# A minibinder against the HTH-type transcriptional repressor of iron proteins A

The starting design was an 88-residue minibinder that laid one helix and one short strand against its target, the HTH-type transcriptional repressor of iron proteins A from Comamonadaceae. All structures and effects on binding described here came from computational prediction, and none from a laboratory experiment.

Target sequence: MTAETPVKLWINASEAPRVTGYHAHEDGQLFALREGLQVIETPSGRWVQPPGWIGWIAPRCAHAAQSFGATVGWSLHIDAAMVAGLPGEPHVFGTTPLTQALVDRLTSLDASAAAFEERRARLVGVLLDELAASARPSLHLPMPQDRRLGAMAAALANDPALPDTIDRWADRIGMARRTLTRRFAVETGLSFAQWRQQSRLLKAIELLSLGEAVTTVALTVGYSSVSAFIETFRKNFGCTPARFFEEEWPCRRRKKSRHEPAF

Starting design: SRRADRARLVRRLLELLELIFGTLDRVEAFLRFARERGANGENFLQLLDQFMRQNGVDVGVNLSEVAAHVTPEVIDRLIERAREKKRQ

The two are predicted to dock like this:
Amino acid sequence: MTAETPVKLWINASEAPRVTGYHAHEDGQLFALREGLQVIETPSGRWVQPPGWIGWIAPRCAHAAQSFGATVGWSLHIDAAMVAGLPGEPHVFGTTPLTQALVDRLTSLDASAAAFEERRARLVGVLLDELAASARPSLHLPMPQDRRLGAMAAALANDPALPDTIDRWADRIGMARRTLTRRFAVETGLSFAQWRQQSRLLKAIELLSLGEAVTTVALTVGYSSVSAFIETFRKNFGCTPARFFEEEWPCRRRKKSRHEPAF
Amino acid sequence: SRRADRARLVRRLLELLELIFGTLDRVEAFLRFARERGANGENFLQLLDQFMRQNGVDVGVNLSEVAAHVTPEVIDRLIERAREKKRQ
């Protein structure tokens, strides 16, 4: 076997949900799931990785990971020198016919043979160029840096149905409401209302991946109306919750939006 | 149920082996190799590594949790499912 390769393919499977604590790698990693769902966390954000999307973790980026359900997938470990054009934070890219074809080629037996090391590197280079050129939104929840805002955001991300108003949260964390509103928007790029909607929708994706019924998911993430949940989900992801995990990926992604926080 | 759990295992292993070997023909070849050698949860990964080396497959694998549940019946079911999938 070669002692060093610029690109290495790994095939990964787990029978049960996993939690991987904070760690980092010298290499960049692209990864995808055929089954299951993964959430990647850093102090600055959370990224949801469903099947049909390509996840990215930059070299030396400290992160934690959590999977939901059993998983089957692949990862490409890529020498740091090759990935300079990709984001320094985690990112989740939607696929295109071209990027999917490149992934399929890279994961075939012919592409994984040692004799094809240089060809594999060139194919990965094309894939990286295509991903770097993508303007598509990521399945991302930005997290505030301030310690008190961060604790509030973490609580809401974990239980988005919490009924507390912004005023009640302001009191709880010892911050004036106007200061909370301003700093939250500055640090996350989203109004509190926009951020809260995003947190509910991403949590909904997590619950749907576990097979929970749409009506149950809507209530669990804090909607009092299932129809309001479905409409909001459709506006943000281009498909209904029932169709999000359909065999033919992807849900239609919104091409452009006049308002944030749409990915 | 044990029957549902076994079916889920078979489906996942087939998907995993397809990712490793690229084609269902090569997956079936591995499965026959493994069956001939009495594959089970104790030796499945060893047999997989052996077959991969003999066929020039340079892929890392992280599947010990899944592999531990392999039985001769699972291998037989995998061969059946690979043949069924080739017909589809």

The binder's strand paired with a target strand through backbone hydrogen bonds, from Gly60 to target Leu9 and Ile11 and from Asn62 to target Ile11 and Ala13. Alongside it, the binder's first helix set Leu16, Leu19 and Ile20 against the surface around target Ile11 and Ala13, while its Arg11, Arg12 and Glu15 faced target Glu35. The binder's fourth helix reached target Ser14 and Glu15.

Each mutant carried one swap and was compared with the template, meaning the best design up to that point.

## The paired strand and the first helix

The first mutant, Asn62→Leu, altered the binder's strand. Besides making its backbone bonds, the asparagine had rested against target Trp10 and hydrogen-bonded to target Asn12. The mutant was predicted to bind far more weakly, and the starting design remained the template. No reliable placement on the target emerged. Leucine is close to asparagine in size but lacks its amide, which suggests that the polar side chain helped hold the two strands in register.

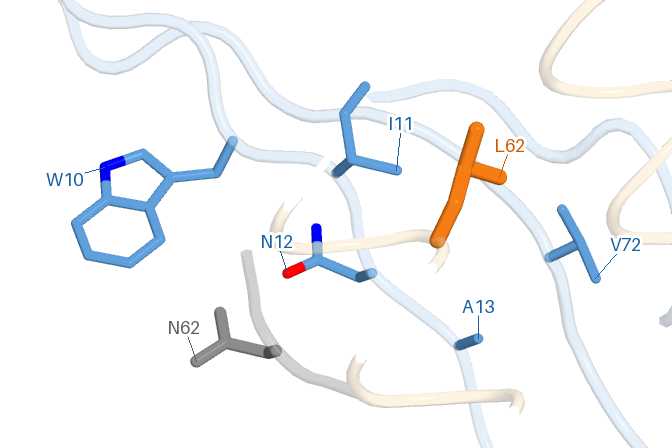
Binder Asn62→Leu, overlaid on the template's pose near target Trp10, Ile11, Asn12 and Ala13, with the old side chain in gray, the new one in orange and target residues in blue. Only one of the repeated predictions is pictured each time, with dashes for its possible hydrogen bonds; some don't hold up in repeat predictions, and the text doesn't count them.

In the first helix, Arg12→Val replaced a residue that formed salt bridges with target Glu15 and Glu35 and leaned on target Val72. This mutant ranked higher and became the template. Valine kept only the contact with Val72. Elsewhere, binder Leu63 met target Ile11, and binder Val57 left target Leu109. A compact nonpolar group probably suited the Val72 surface better than a long charged one, since exposed salt bridges often barely repay the cost of shedding water and immobilizing a flexible side chain.

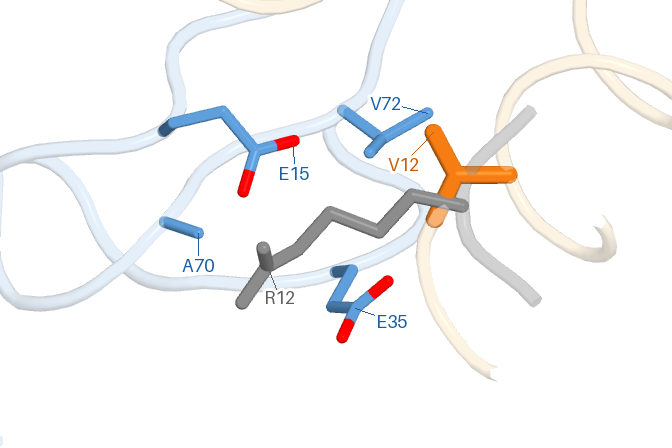
Binder Arg12→Val with target Glu15, Glu35, Ala70 and Val72.

Val61→Phe enlarged a residue in the binder's strand that only grazed target Trp10 and Ile11. Predicted binding was essentially unchanged, and the swap was not kept. The ring made no more of those contacts than valine had. Binder Leu19 gained a contact with target Thr107, while binder Val59 and Asn62 lost packing against target Ile11 and Asn12, respectively. Position 61 apparently had room for extra bulk but did not direct it into the interface.

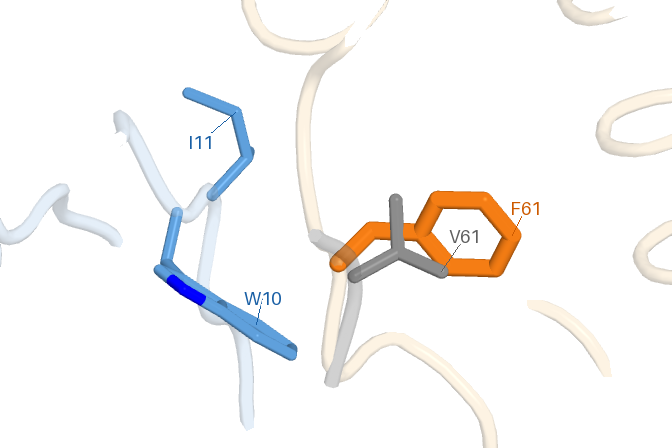
Binder Val61→Phe beside target Trp10 and Ile11.

Glu15→Gln removed a negative charge from the binder's first helix, at a position that had only a glancing contact with target Arg34 in the template. The swap was predicted to improve binding and was carried forward. Glutamine hydrogen-bonded to target Glu35 and packed against both it and target Val72. Among other shifts, binder Arg8 gave up a salt bridge with Glu35 to reach target Ala70 and the backbone of target Glu15. The likely advantage was that an amide can donate a hydrogen bond to a carboxylate, which glutamate would repel.

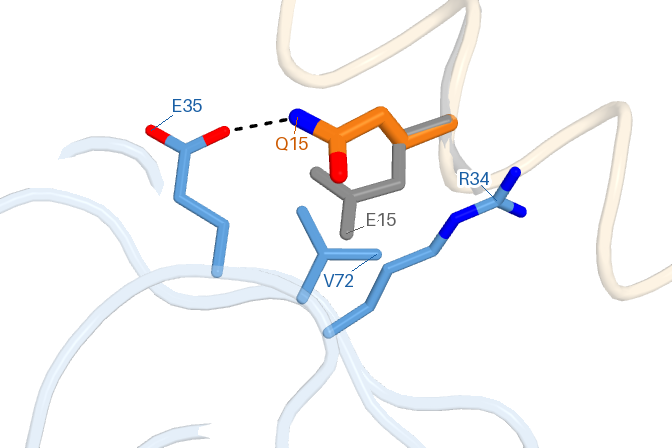
Binder Glu15→Gln with target Arg34, Glu35 and Val72, the earlier binder overlaid on the new pose.

With the template now carrying Arg12→Val + Glu15→Gln, Val61→Thr placed a hydroxyl on the strand residue that skimmed target Trp10 and Ile11. The mutant ranked far lower and was set aside. Threonine touched those residues just as lightly, and binder Val66 moved from target Glu15 to Ala13, so the contacts did not explain the size of the loss. Because phenylalanine had been tolerated, position 61 may have needed a nonpolar side chain to seat the strand against the rest of the binder.

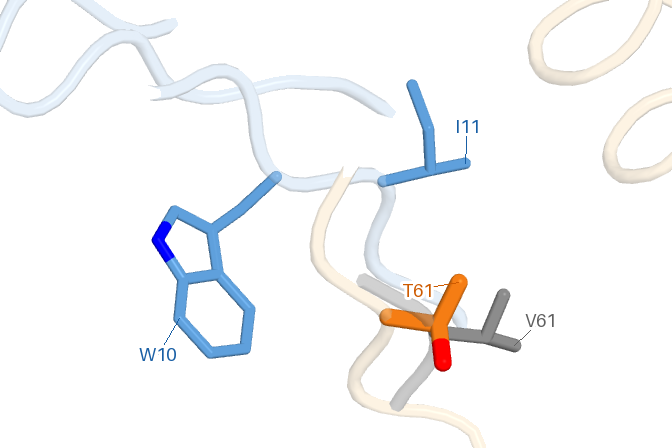
Binder Val61→Thr beside target Trp10 and Ile11.

## The fourth helix and the loop before the strand

Glu65→His changed a residue in the binder's fourth helix that, in this template, merely brushed target Glu15. The mutant ranked about level with the template, which was retained. Histidine packed against target Ala16, binder Leu9 reached target Glu15, and binder Ser64 gained a backbone hydrogen bond to target Ala13 and a contact with Ser14. Binder Arg8, however, lost its bond to the target backbone. The added contacts may have been too peripheral to matter, or were offset by that loss.

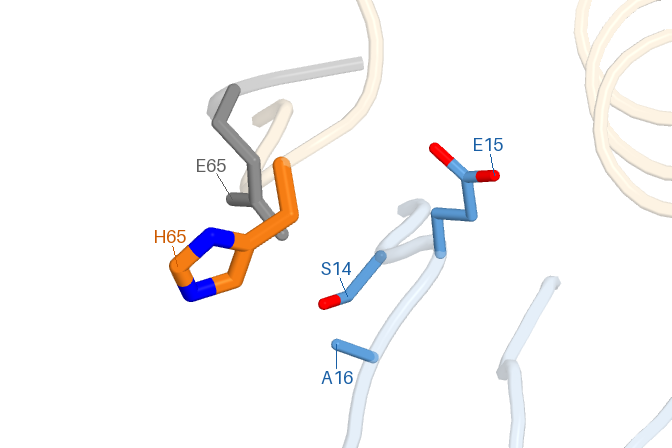
Binder Glu65→His with target Ser14, Glu15 and Ala16.

One turn along the same helix, His69→Ile replaced a hydrogen-bonding partner of target Glu15. This swap was predicted to impair binding and was dropped. Isoleucine scarcely reached the glutamate, although binder Ser64 again formed a backbone bond with target Ala13. The lost side-chain hydrogen bond was the simplest explanation, as a hydrocarbon has nothing to donate to a carboxylate.

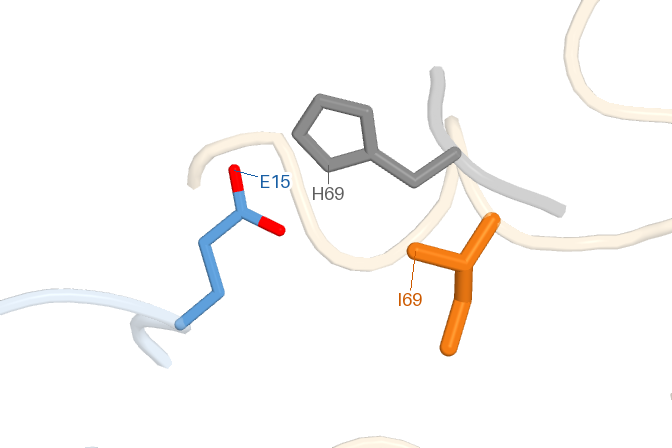
Binder His69→Ile near target Glu15.

In the loop leading into the binder's strand, Val59→Trp enlarged a side chain nestled against target Leu9 and Ile11. Predicted binding was much weaker, so valine stayed. The complex could not be modelled with confidence, leaving no new contacts to interpret. The indole was probably too large for the space, and crowding there could have disturbed the backbone pairing of neighboring binder Gly60.

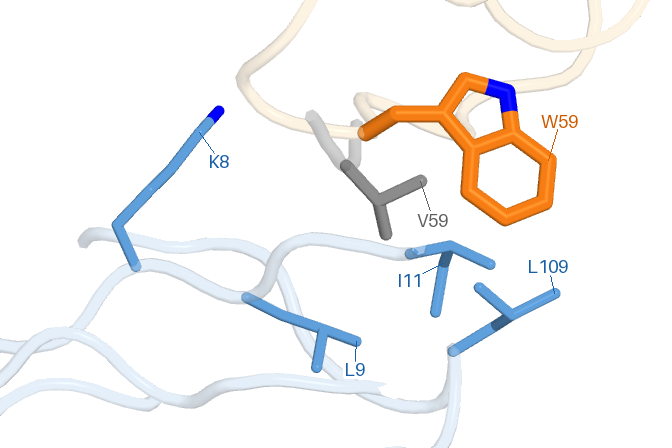
Binder Val59→Trp, overlaid on the template's pose among target Lys8, Leu9, Ile11 and Leu109.

## Target Glu35 and the polar rim

Arg11→Asp reversed the charge of a first-helix residue that formed a salt bridge with target Glu35. The mutant ranked far below the template and was discarded. Aspartate found no stable partner on the target, and binder Arg8 lost its contact with target Ala70. The swap presumably both removed an attraction and brought negative charge toward an acidic patch.

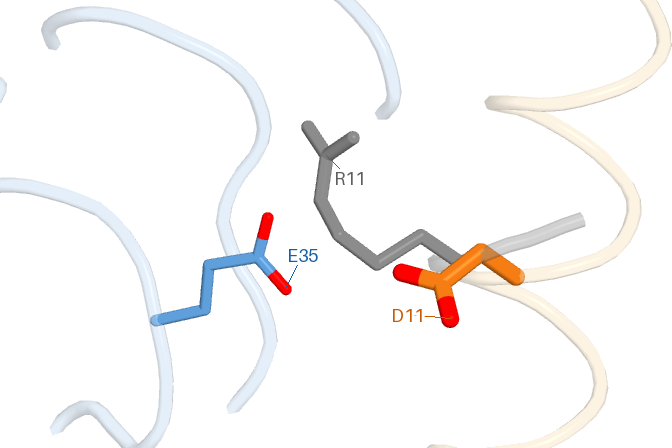
Binder Arg11→Asp near target Glu35.

Ser64→Glu lengthened a residue at the start of the binder's fourth helix that lay in light contact with target Ala13, Ser14 and Arg18. This mutant was predicted to bind more weakly, and serine was retained. Glutamate made no lasting contact with the target, even with Arg18 nearby. A small residue may have fitted better where the binder ran close to the target backbone, though the contacts offered little evidence.

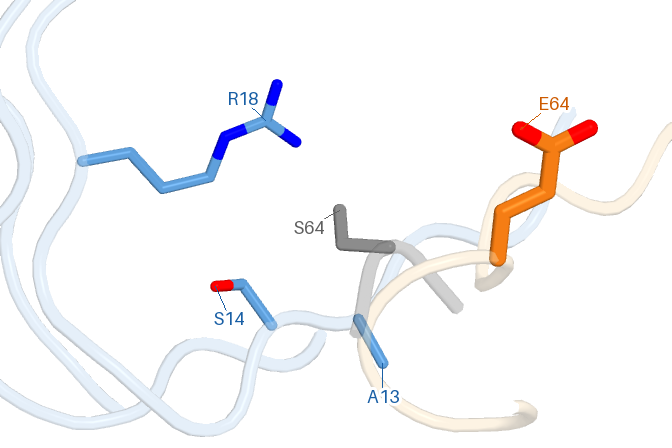
Binder Ser64→Glu with target Ala13, Ser14 and Arg18.

Back in the first helix, Gln15→Arg put a positive charge where glutamine had hydrogen-bonded to target Glu35 and packed against it and Val72. The swap was predicted to impair binding severely and was not adopted. Yet arginine formed a salt bridge with Glu35, bonded to the backbone of target Arg34 and still touched Val72. These contacts did not account for the result. Partly burying a large charged group close to binder Arg11 may have been costly, and neutral glutamine had now outranked residues of either charge.

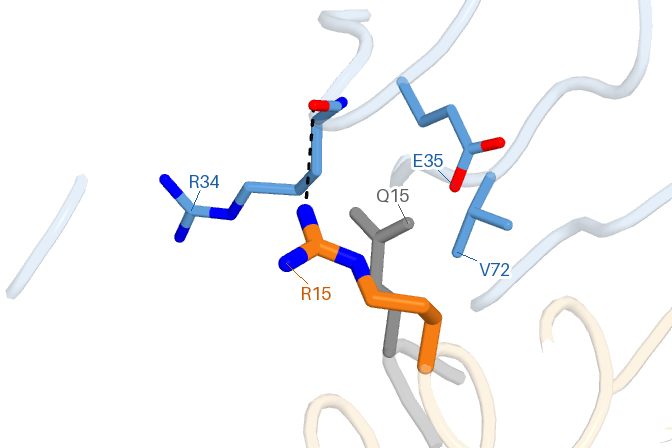
Binder Gln15→Arg with target Arg34, Glu35 and Val72.

Glu65→Pro altered the fourth-helix position that lay at the fringe of target Glu15. The mutant ranked lower, leaving the template as it was. Proline made the same faint contact. Since histidine had been accepted here, the penalty plausibly came from the backbone, which proline constrains and deprives of an amide hydrogen.

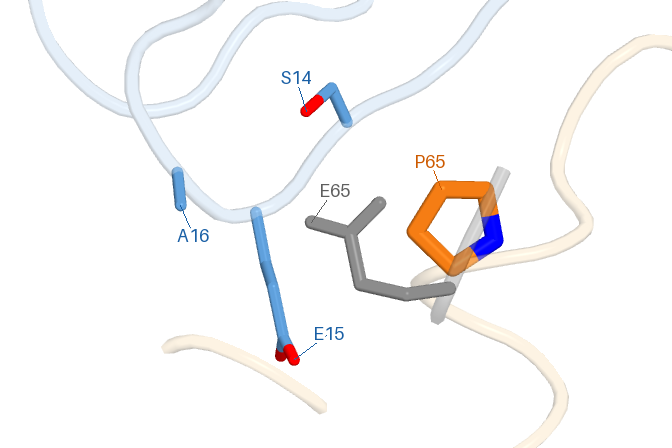
Binder Glu65→Pro with target Ser14, Glu15 and Ala16.

Asp58→Glu added one methylene to a binder loop residue that formed a salt bridge with target Lys8. The swap made no appreciable difference to predicted binding, and aspartate stayed. Glutamate lost the bridge and only grazed target Ser112, which suggests that this particular ion pair had contributed little.

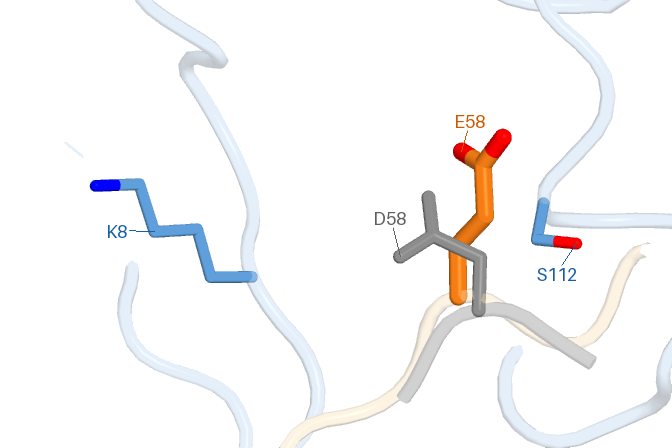
Binder Asp58→Glu with target Lys8 and Ser112.

## Along the face of the first helix

Arg11→Phe exchanged the binder's salt-bridge partner for target Glu35 for an aromatic ring. The mutant was predicted to bind much more weakly and went no further. Phenylalanine lay against Glu35, and binder Glu65 gained a salt bridge with target Arg18. Taken with the aspartate mutant, this implied that position 11 depended on pairing its charge with Glu35, and that contact alone was no substitute.

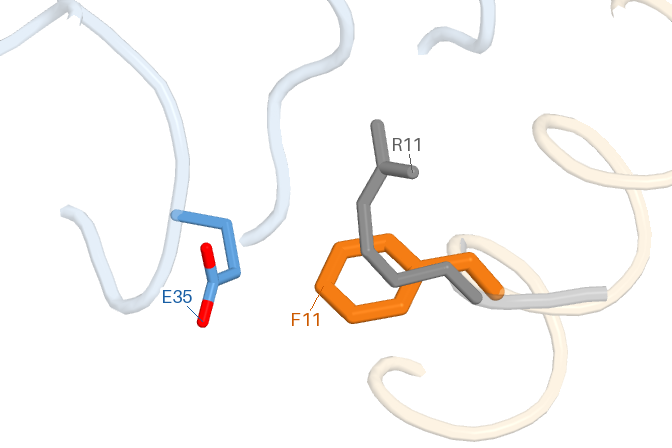
Binder Arg11→Phe near target Glu35.

Leu16→Ala trimmed a binder side chain that packed against target Ile11 and Ala13. This mutant was predicted to bind more tightly and became the template. Alanine only skimmed target Ile11, Ala13 and Val72, but contacts appeared elsewhere. Binder Arg8 traded its bond to the backbone of target Glu15 for a salt bridge with that residue, binder Leu9 packed against the same glutamate, and binder Gly56 made a backbone hydrogen bond with target Ala111. Removing bulk from the middle of the interface may have let the surrounding parts settle closer.

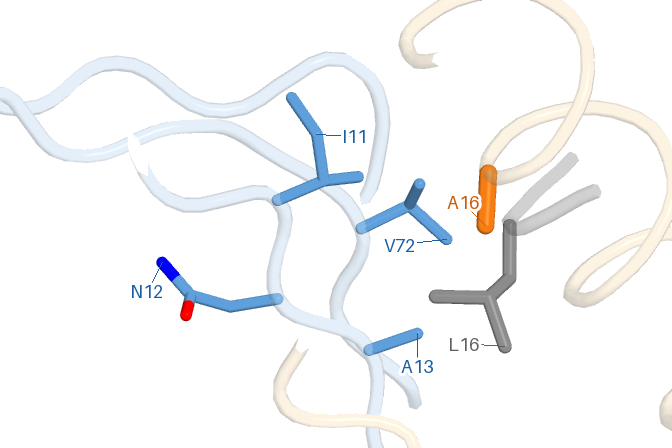
Binder Leu16→Ala with target Ile11, Asn12, Ala13 and Val72.

## The interface as a whole

The highest-ranked design of the series carried Arg12→Val + Glu15→Gln + Leu16→Ala. It ranked far above the starting design, and its interface was predicted with confidence.

Final design: SRRADRARLVRVLLQALELIFGTLDRVEAFLRFARERGANGENFLQLLDQFMRQNGVDVGVNLSEVAAHVTPEVIDRLIERAREKKRQ

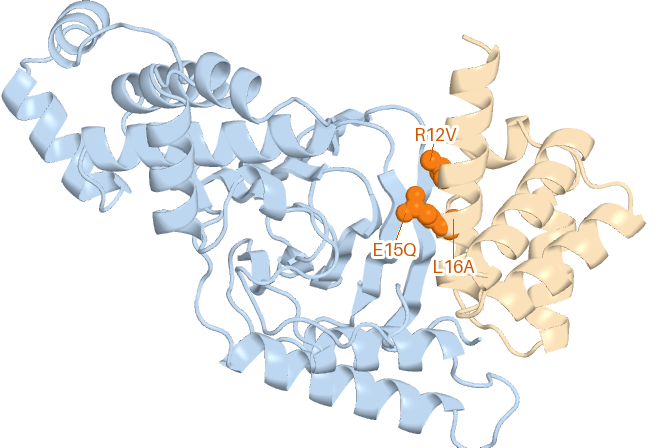
The whole final complex, with the target in pale blue, the binder in pale orange and the side chains that differ from the start as orange spheres.

Against this target, the predictions favored a binder that paired its backbone with target Leu9, Ile11 and Ala13 through Gly60 and Asn62. Around that pairing, they preferred asparagine at binder position 62 to bond with target Asn12, a compact nonpolar residue at 59 and a nonpolar one at 61. On the binder's first helix, they favored arginine at 11 and neutral glutamine at 15 to engage target Glu35, valine at 12 against target Val72, and a small residue at 16. Binder Leu19 and Ile20 covered target Ile11 but were never varied. In the fourth helix, small Ser64 and hydrogen-bonding His69 each outranked their one alternative, while binder positions 58 and 65 allowed some latitude.

The predictions weighed most heavily against leucine at binder position 62, a bulky ring at 59, a hydroxyl at 61, arginine at 15 and loss of the positive charge at 11, and less heavily against proline at 65. Although the target surface around Glu35 was acidic, they favored positive charge at only one of the three facing positions tested, with neutral, well-fitting side chains at the other two.